Student: The target is a DUF3806 domain-containing protein from Corynebacterium.

Target sequence: MLSMDIQQLDAETTAWKDSLLRAAQEAGFHFEPPKLFEDFETMVEQYKQAAASDPDIDVTDIQQMWGIVVGEYLREKMGMEWVVITDDYGTDLAILATAPNGDHVYSCPIIVVGKRFSPDYEPGQLEFFCNQFMVTSLAQLQ

Starting binder: RSFAEQVRTPPAALEYLAELRRYVDSSSPSGRRPVKRALLDRLEAAARSIDDDPAARNAITPELVLVLLN

Backbone model:
């Protein structure tokens, strides 16, 4: 059953994404390894400590910021484009490329990052995702 | 290490699938985890079959691994 719809970013969504990229750049985020992943590990460990004291802590803004940073890293490395994808689980900002046979390869980086704000997060999990997403996407896109 | 190299032999494929299983099991709770575990079980069975049927490696595709990663 087909369950995916792909739309180009409209002007409002583009402006929102670009403002997050600009804010991340001004805040000193590193968009490339090793600092990208080192800083993420530090931030998630701080989150785990804060969440132990305040389980209702709101991570929406930091999840969006880190998702855009990780997504832009992957987009640039893989030659992908930002799109909006609607699937069985919802509508999300994604990076996407299309293989010669018409298959789509994509990831929703805000969702990917959001899964890592958890007491169960194991160190290195985001880096593993990024590295394997790139290796596997390369194979799919050939 | 390329995707093809990771799944070329049973030892390589099973080692890679074990890494993917650790990744899936350590993810935040989601509606997809049981489906991903079932998928991993099928891919592991395919990996164990490679020596007897080399075409079994073809069941371990980039598309299915992308499902596990996302």
């Amino acid at each position: 059953m087909l369950s995916m719809d792909i739309q180009q970013l409209d002007a409002e969504t583009t402006a929102w994404k670009d403002s997050l990229l600009r804010a991340a750049q001004e805040a000193g985020f590193h968009f490339e390894p090793p600092k990208l992943f080192e800083d993420f590990e530090t931030m998630v460990e701080q989150y785990k400590q804060a969440a132990a004291s305040d389980p209702d802590i709101d991570v929406t803004d930091i999840q969006q910021m880190w998702g855009i940073v990780v997504g832009e890293y992957l987009r640039e490395k893989m030659g992908m484009e930002w799109v909006v994808i609607t699937d069985d689980y919802g509508t999300d900002l994604a990076i996407l490329a299309t293989a010669p046979n018409g298959d789509h390869v994509y990831s929703c980086p805000i969702i990917v990052v959001g899964k890592r704000f958890s007491p169960d997060y194991e160190p290195g999990q985001l880096e593993f995702f990024c590295n394997q997403f790139m290796v596997t996407s390369l194979a799919q896109l050939q | 290490r390329s995707f093809a190299e990771q799944v070329r032999t049973p030892p390589a494929a099973l080692e890679y699938l074990a890494e993917l299983r650790r990744y899936v099991d350590s993810s935040s709770p989601s509606g997809r985890r049981p489906v991903k575990r079932a998928l991993l079980d099928r891919l592991e069975a395919a990996a164990r079959s490679i020596d007897d049927d080399p075409a079994a490696r073809n069941a371990i595709t980039p598309e299915l691994v992308l499902v596990l990663l996302n």

Tutor: Every structure and binding outcome here is computed, not measured.

Student: The binder's Ala59, in helix 4, has no lasting target contact. Is predicted binding impaired by A59V?

Tutor: No, it's preserved. Valine makes no lasting contact either, and the starting design remains the baseline.

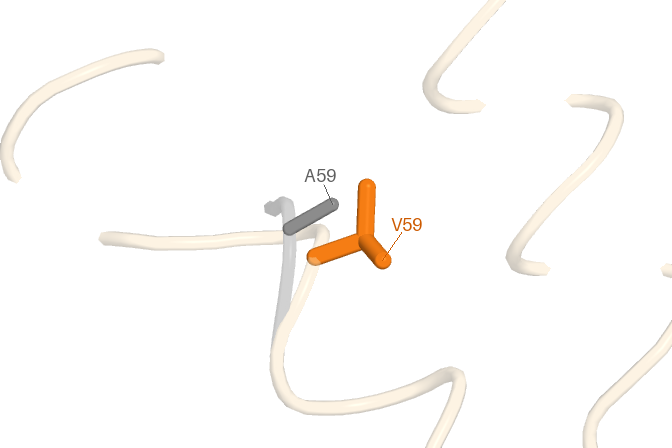
A59V, with no target residue nearby; close-ups show old side chains in gray, new ones in orange and target residues in blue. Only one of the repeated predictions is pictured each time, with dashes for its possible hydrogen bonds; the description keeps to bonds found in a majority of the models.

Student: Glu63, in helix 5, sits near the target's similarly charged Asp103. Say we engineer in E63M: predicted gain, loss or no real change?

Tutor: A large loss. The variant has no reliable pose. Removing a repulsion ought to help, so the contacts don't explain this.

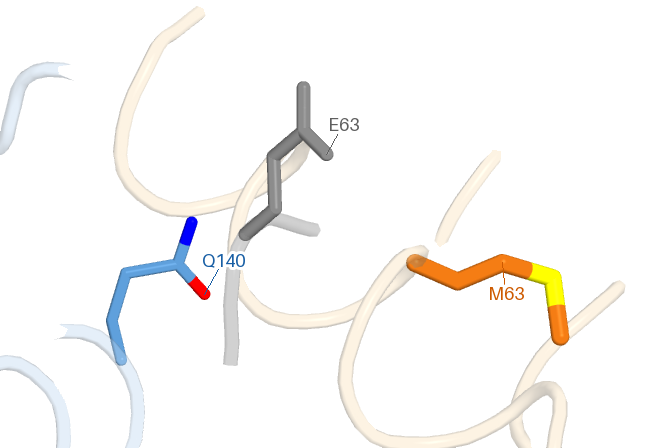
E63M overlaid on the baseline pose, with target Gln140.

Student: In that helix, Pro62 touches the target's Ala139 and Gln140, and Leu66 its Val105, Phe133 and Thr136. Good or bad for predicted binding: P62S with L66R?

Tutor: Very bad, with no dependable placement. Polar side chains probably suit this largely hydrophobic patch poorly, though neither change can be blamed alone.

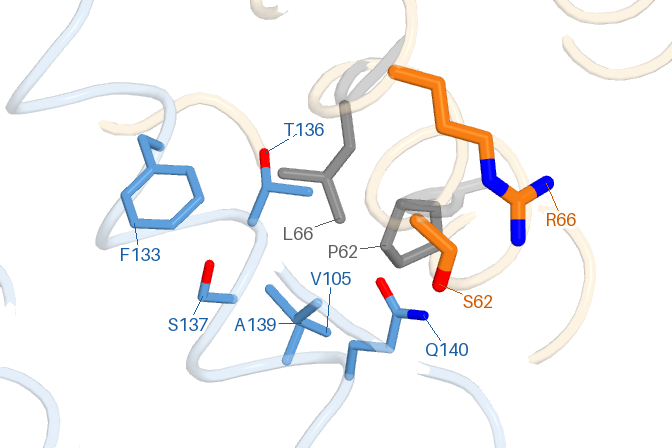
P62S and L66R, with target Val105, Phe133, Thr136, Ala139 and Gln140.

Student: Ser26, in helix 2, touches the target's Glu122 and hydrogen-bonds to its Gln125; Val65 rests against its Thr136. Assess whether S26A with V65L damages modelled binding.

Tutor: It does; binding suffers. Both new residues only graze those partners, and the binder's Phe3 loses target Thr136. The missing hydroxyl or the bulkier leucine could be responsible.

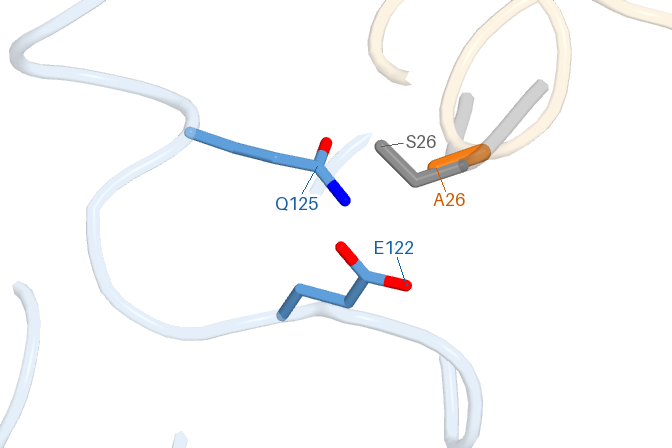
S26A, with target Glu122 and Gln125.

Student: Is predicted binding impaired by S26Y, replacing that same hydrogen-bonding serine?

Tutor: Yes, severely. Tyrosine touches the target's Asp120, Glu122 and Gln125 without the hydrogen bonds, while Pro62 loses target Gln140 and Leu66 loses target Val105. The ring may nudge the whole binder out of place.

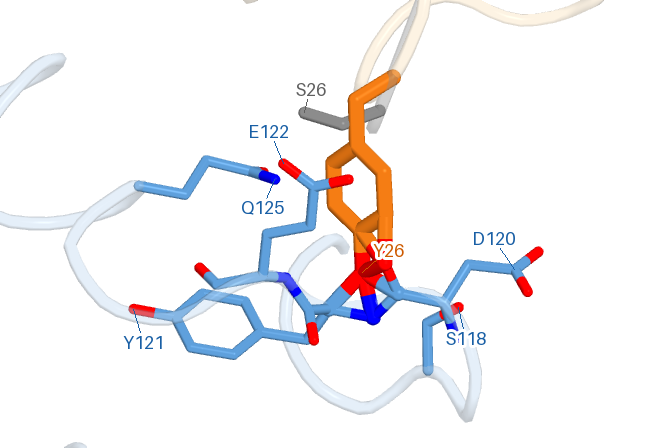
S26Y, with target Asp120, Glu122 and Gln125.

Student: Phe3, in helix 1, lies against the target's Thr136 and Ala139. With F3T, is the prediction gain, loss or no real change?

Tutor: A large loss. Threonine only brushes those residues and target Val135, and the binder's Gln6 loses its hydrogen bond to target Gln132, which may contribute.

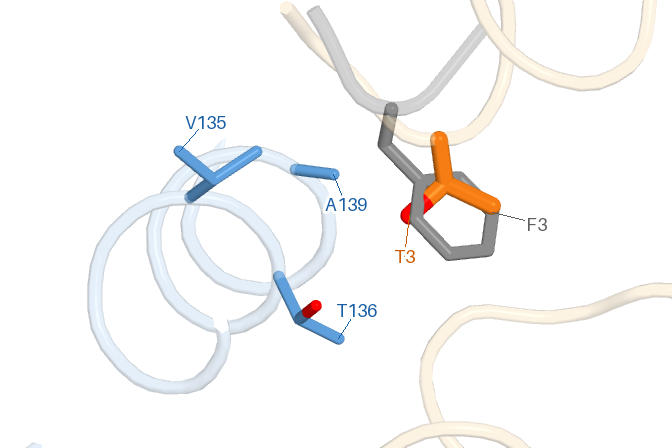
F3T, with target Val135, Thr136 and Ala139.

Student: Take Gln6 itself, bonded to the target's Gln132. Good or bad for predicted binding: Q6S?

Tutor: Bad. Serine seems too short to reach the target. The binder's Tyr16 also stops nestling against Gln132, although Pro62 gains target Thr136.

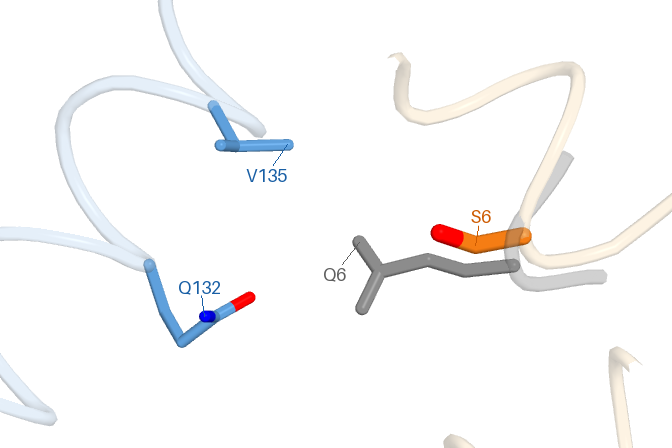
Q6S, with target Gln132 and Val135.

Student: Pro10, in helix 2, makes no persistent target contact. Assess whether P10R damages modelled binding.

Tutor: It doesn't; binding improves, and P10R joins the baseline. Arginine makes no persistent contact either, so any reason is indirect, perhaps a steadier helix without proline.

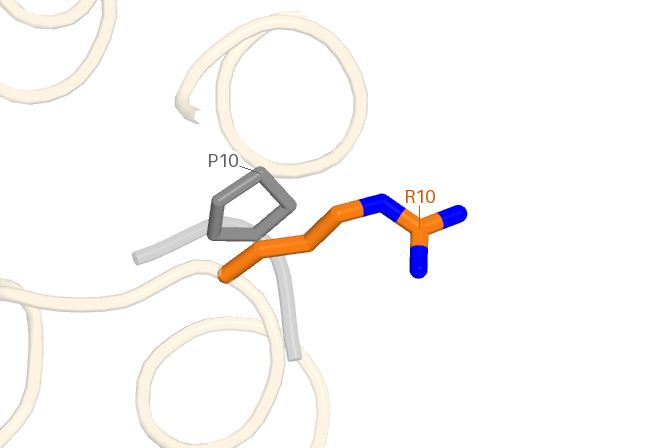
P10R, with no target residue close enough to draw.

Student: Leu20, further along that helix, leans on the target's Phe128. Is predicted binding impaired by L20N?

Tutor: Yes, severely, and the binder's position becomes uncertain. A polar amide is probably a poor substitute for leucine against an aromatic ring.

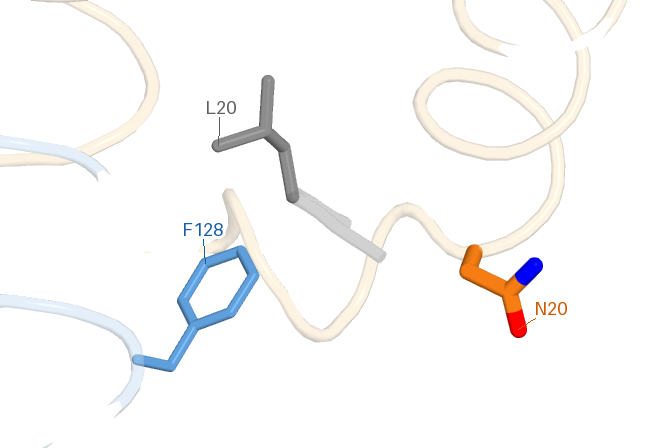
L20N overlaid on the baseline pose, with target Phe128.

Student: Back to Phe3, against the target's Thr136 and Ala139. Say we engineer in F3N: predicted gain, loss or no real change?

Tutor: No real change, so Phe3 stays. Asparagine, like threonine, only skims the target. The binder's Arg32 gains a salt bridge with target Asp87, while Asn70 loses its backbone hydrogen bond to target Lys115. The ring appears dispensable on this baseline, and the local contacts don't explain why threonine fares so differently.

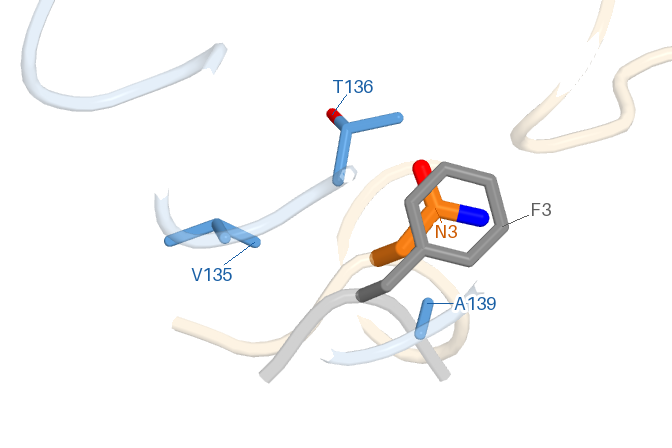
F3N, with target Val135, Thr136 and Ala139.

Student: Good or bad for predicted binding: S26R, where serine meets the target's Glu122 and Gln125?

Tutor: Bad. Arginine touches Glu122 without forming a salt bridge and loses Gln125. An opposite charge nearby seems insufficient when the side chain fits poorly.

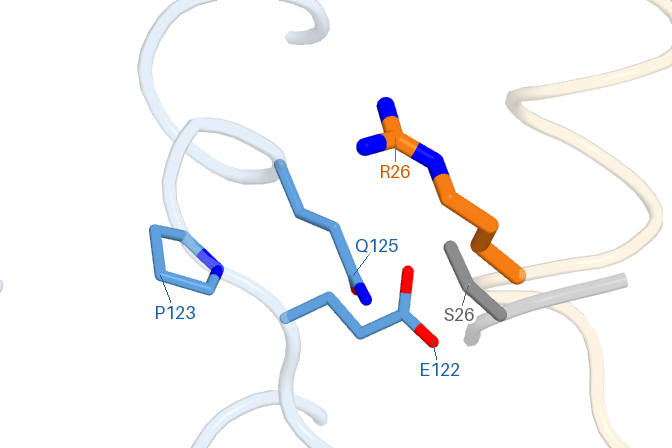
S26R, with target Glu122, Pro123 and Gln125.

Student: Asp51, in helix 3, has no regular target partner. Assess whether D51A damages modelled binding.

Tutor: It doesn't; binding improves, and D51A enters the baseline. Alanine has no partner either, but the binder's Ser28 gains a hydrogen bond to the backbone of target Phe117. Alanine favors helices, so it may help by settling the fold.

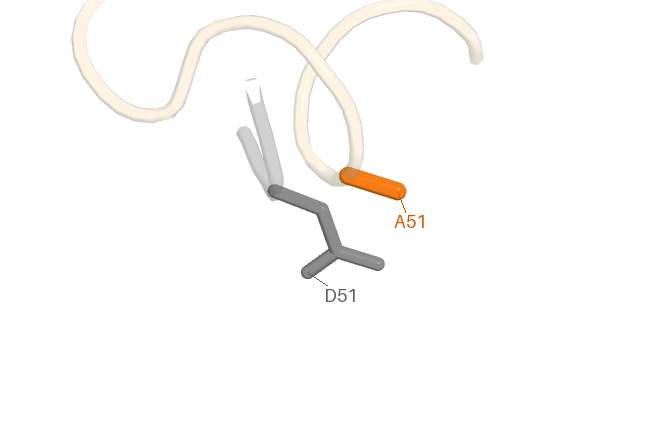
D51A, with no target residue close enough to draw.

Student: Ser26 now simply rests against the target's Glu122 and Gln125. Is predicted binding impaired by S26T?

Tutor: Yes, impaired. Threonine hydrogen-bonds to Gln125, but no longer rests against Glu122, and the binder's Tyr23 loses Gln125. Arg32 moves away from target Lys115, a like charge, yet the lost packing may matter more.

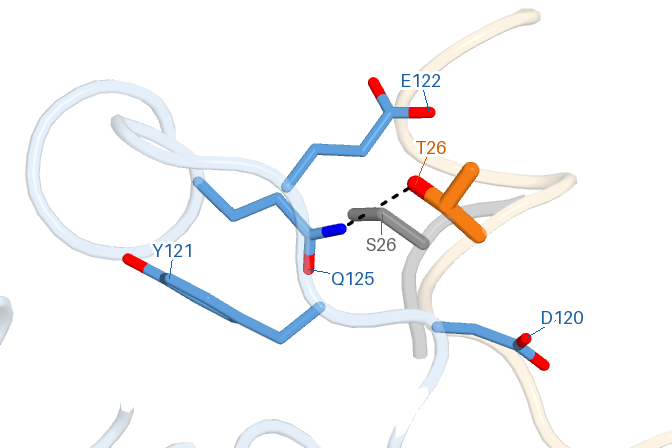
S26T, with target Asp120, Tyr121, Glu122 and Gln125.

Student: Say we pair that same S26T with G31P, at a loop glycine with no lasting target contact. Predicted gain, loss or no real change?

Tutor: Gain, and both join the baseline. Thr26 touches target Glu122, while Pro31 has no steady partner. The binder's Arg22 forms a salt bridge with Glu122, and Ser27 hydrogen-bonds to target Arg116. Ser28 trades its Phe117 bond for contact with target Lys115, and Arg32 again leaves that lysine. Since S26T alone does worse, proline appears to make the difference, perhaps by stiffening the loop, though it isn't tested without threonine.

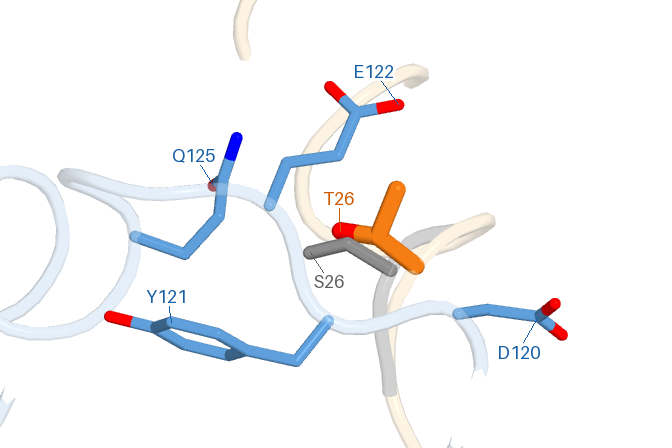
S26T in the variant with G31P, with target Asp120, Tyr121, Glu122 and Gln125.

Student: Pro62 still sits against the target's Ala139 and Gln140. Good or bad for predicted binding: P62A?

Tutor: Very bad; no convincing pose emerges. Proline's ring may provide both a snug fit and a rigid backbone that alanine cannot match.

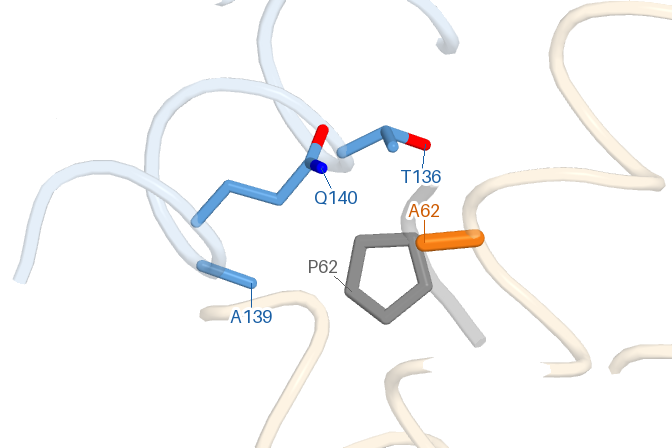
P62A, with target Thr136, Ala139 and Gln140.

Student: Lys36, in helix 3, lies near the target's Lys115, another positive charge. Assess whether K36Q damages modelled binding.

Tutor: It doesn't; binding is stable, and Lys36 stays. Glutamine only grazes Lys115. The binder's Thr26, Ser27 and Pro31 pick up target Asp120, Lys115 and Tyr89, respectively, but Asn70 loses its hydrogen bonds to target Tyr106 and Ser107. These effects may cancel.

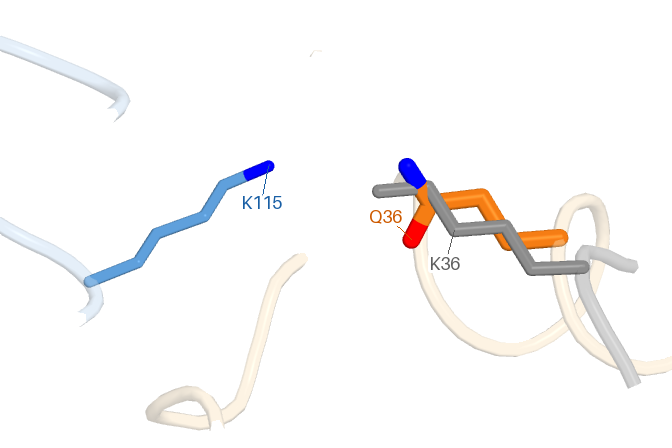
K36Q, with target Lys115.

Student: Ser2 brushes the target's Val135, and Gln6 hydrogen-bonds to its Gln132. Is predicted binding impaired by S2R with Q6F?

Tutor: No, it's preserved, and the baseline stands. Arg2 still only brushes Val135, while Phe6 lies against Gln132 and Val135. The binder's Phe3, Thr26 and Pro62 gain contacts, but Leu66 loses target Val105. Packing may replace the hydrogen bond, though the changes aren't separated.

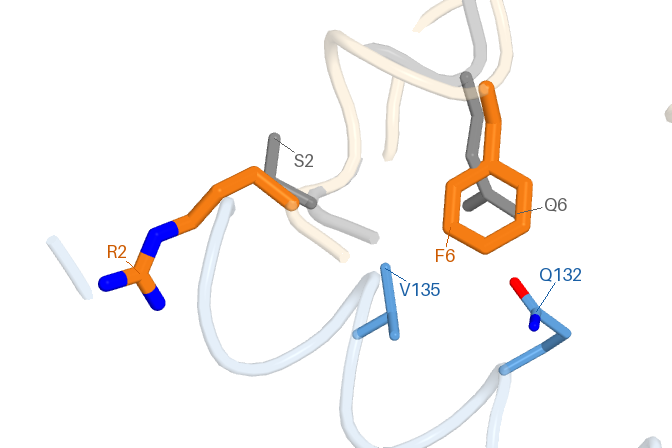
S2R and Q6F, with target Gln132 and Val135.

Student: Which design is best overall?

Tutor: The one carrying P10R, S26T, G31P and D51A. It has a confident modelled interface and is predicted to bind far better than the start.

Its sequence: RSFAEQVRTRPAALEYLAELRRYVDTSSPSPRRPVKRALLDRLEAAARSIADDPAARNAITPELVLVLLN

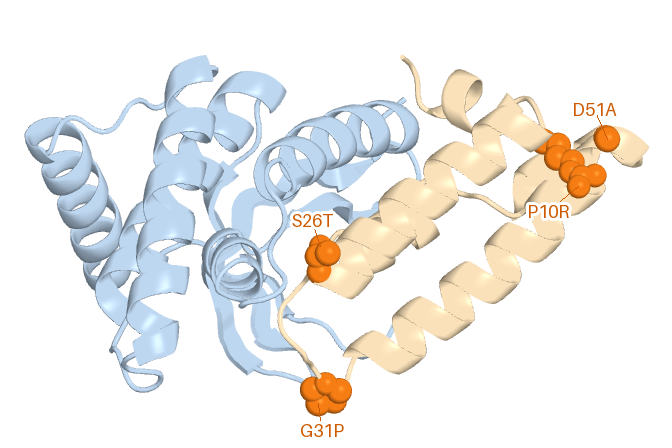
The final complex, with the target pale blue, the binder pale orange and the changed side chains as orange spheres.

Student: So what does this target want from a binder?

Tutor: The predictions favor nonpolar side chains along the target helix running from Phe128 to Gln140. The binder's Leu20 and Tyr23 cover Phe128, Leu69 meets Phe129, Leu66 meets Phe133, Val65 meets Thr136, and Pro62 sits by Ala139. Of these, only Leu20 and Pro62 are changed singly, and both look important.

Polar binder groups complete the interface: Gln6 and Tyr16 bond to target Gln132, Arg22 to Glu122, Tyr23 and Ser27 to Arg116, and Asn70 to Tyr106, Ser107 and Lys115. Position 6 seems to need reach, and position 26 a small side chain, either serine or threonine accompanied by Pro31. Arg10, Pro31 and Ala51 appear to help without steady target contact, possibly by shaping the binder.

The predictions argue against asparagine at 20, replacing Pro62, bulk at 26 and threonine at 3, although asparagine is tolerated there. Nor do they reward removing like charges on sight: K36Q brings no gain, and E63M a large loss.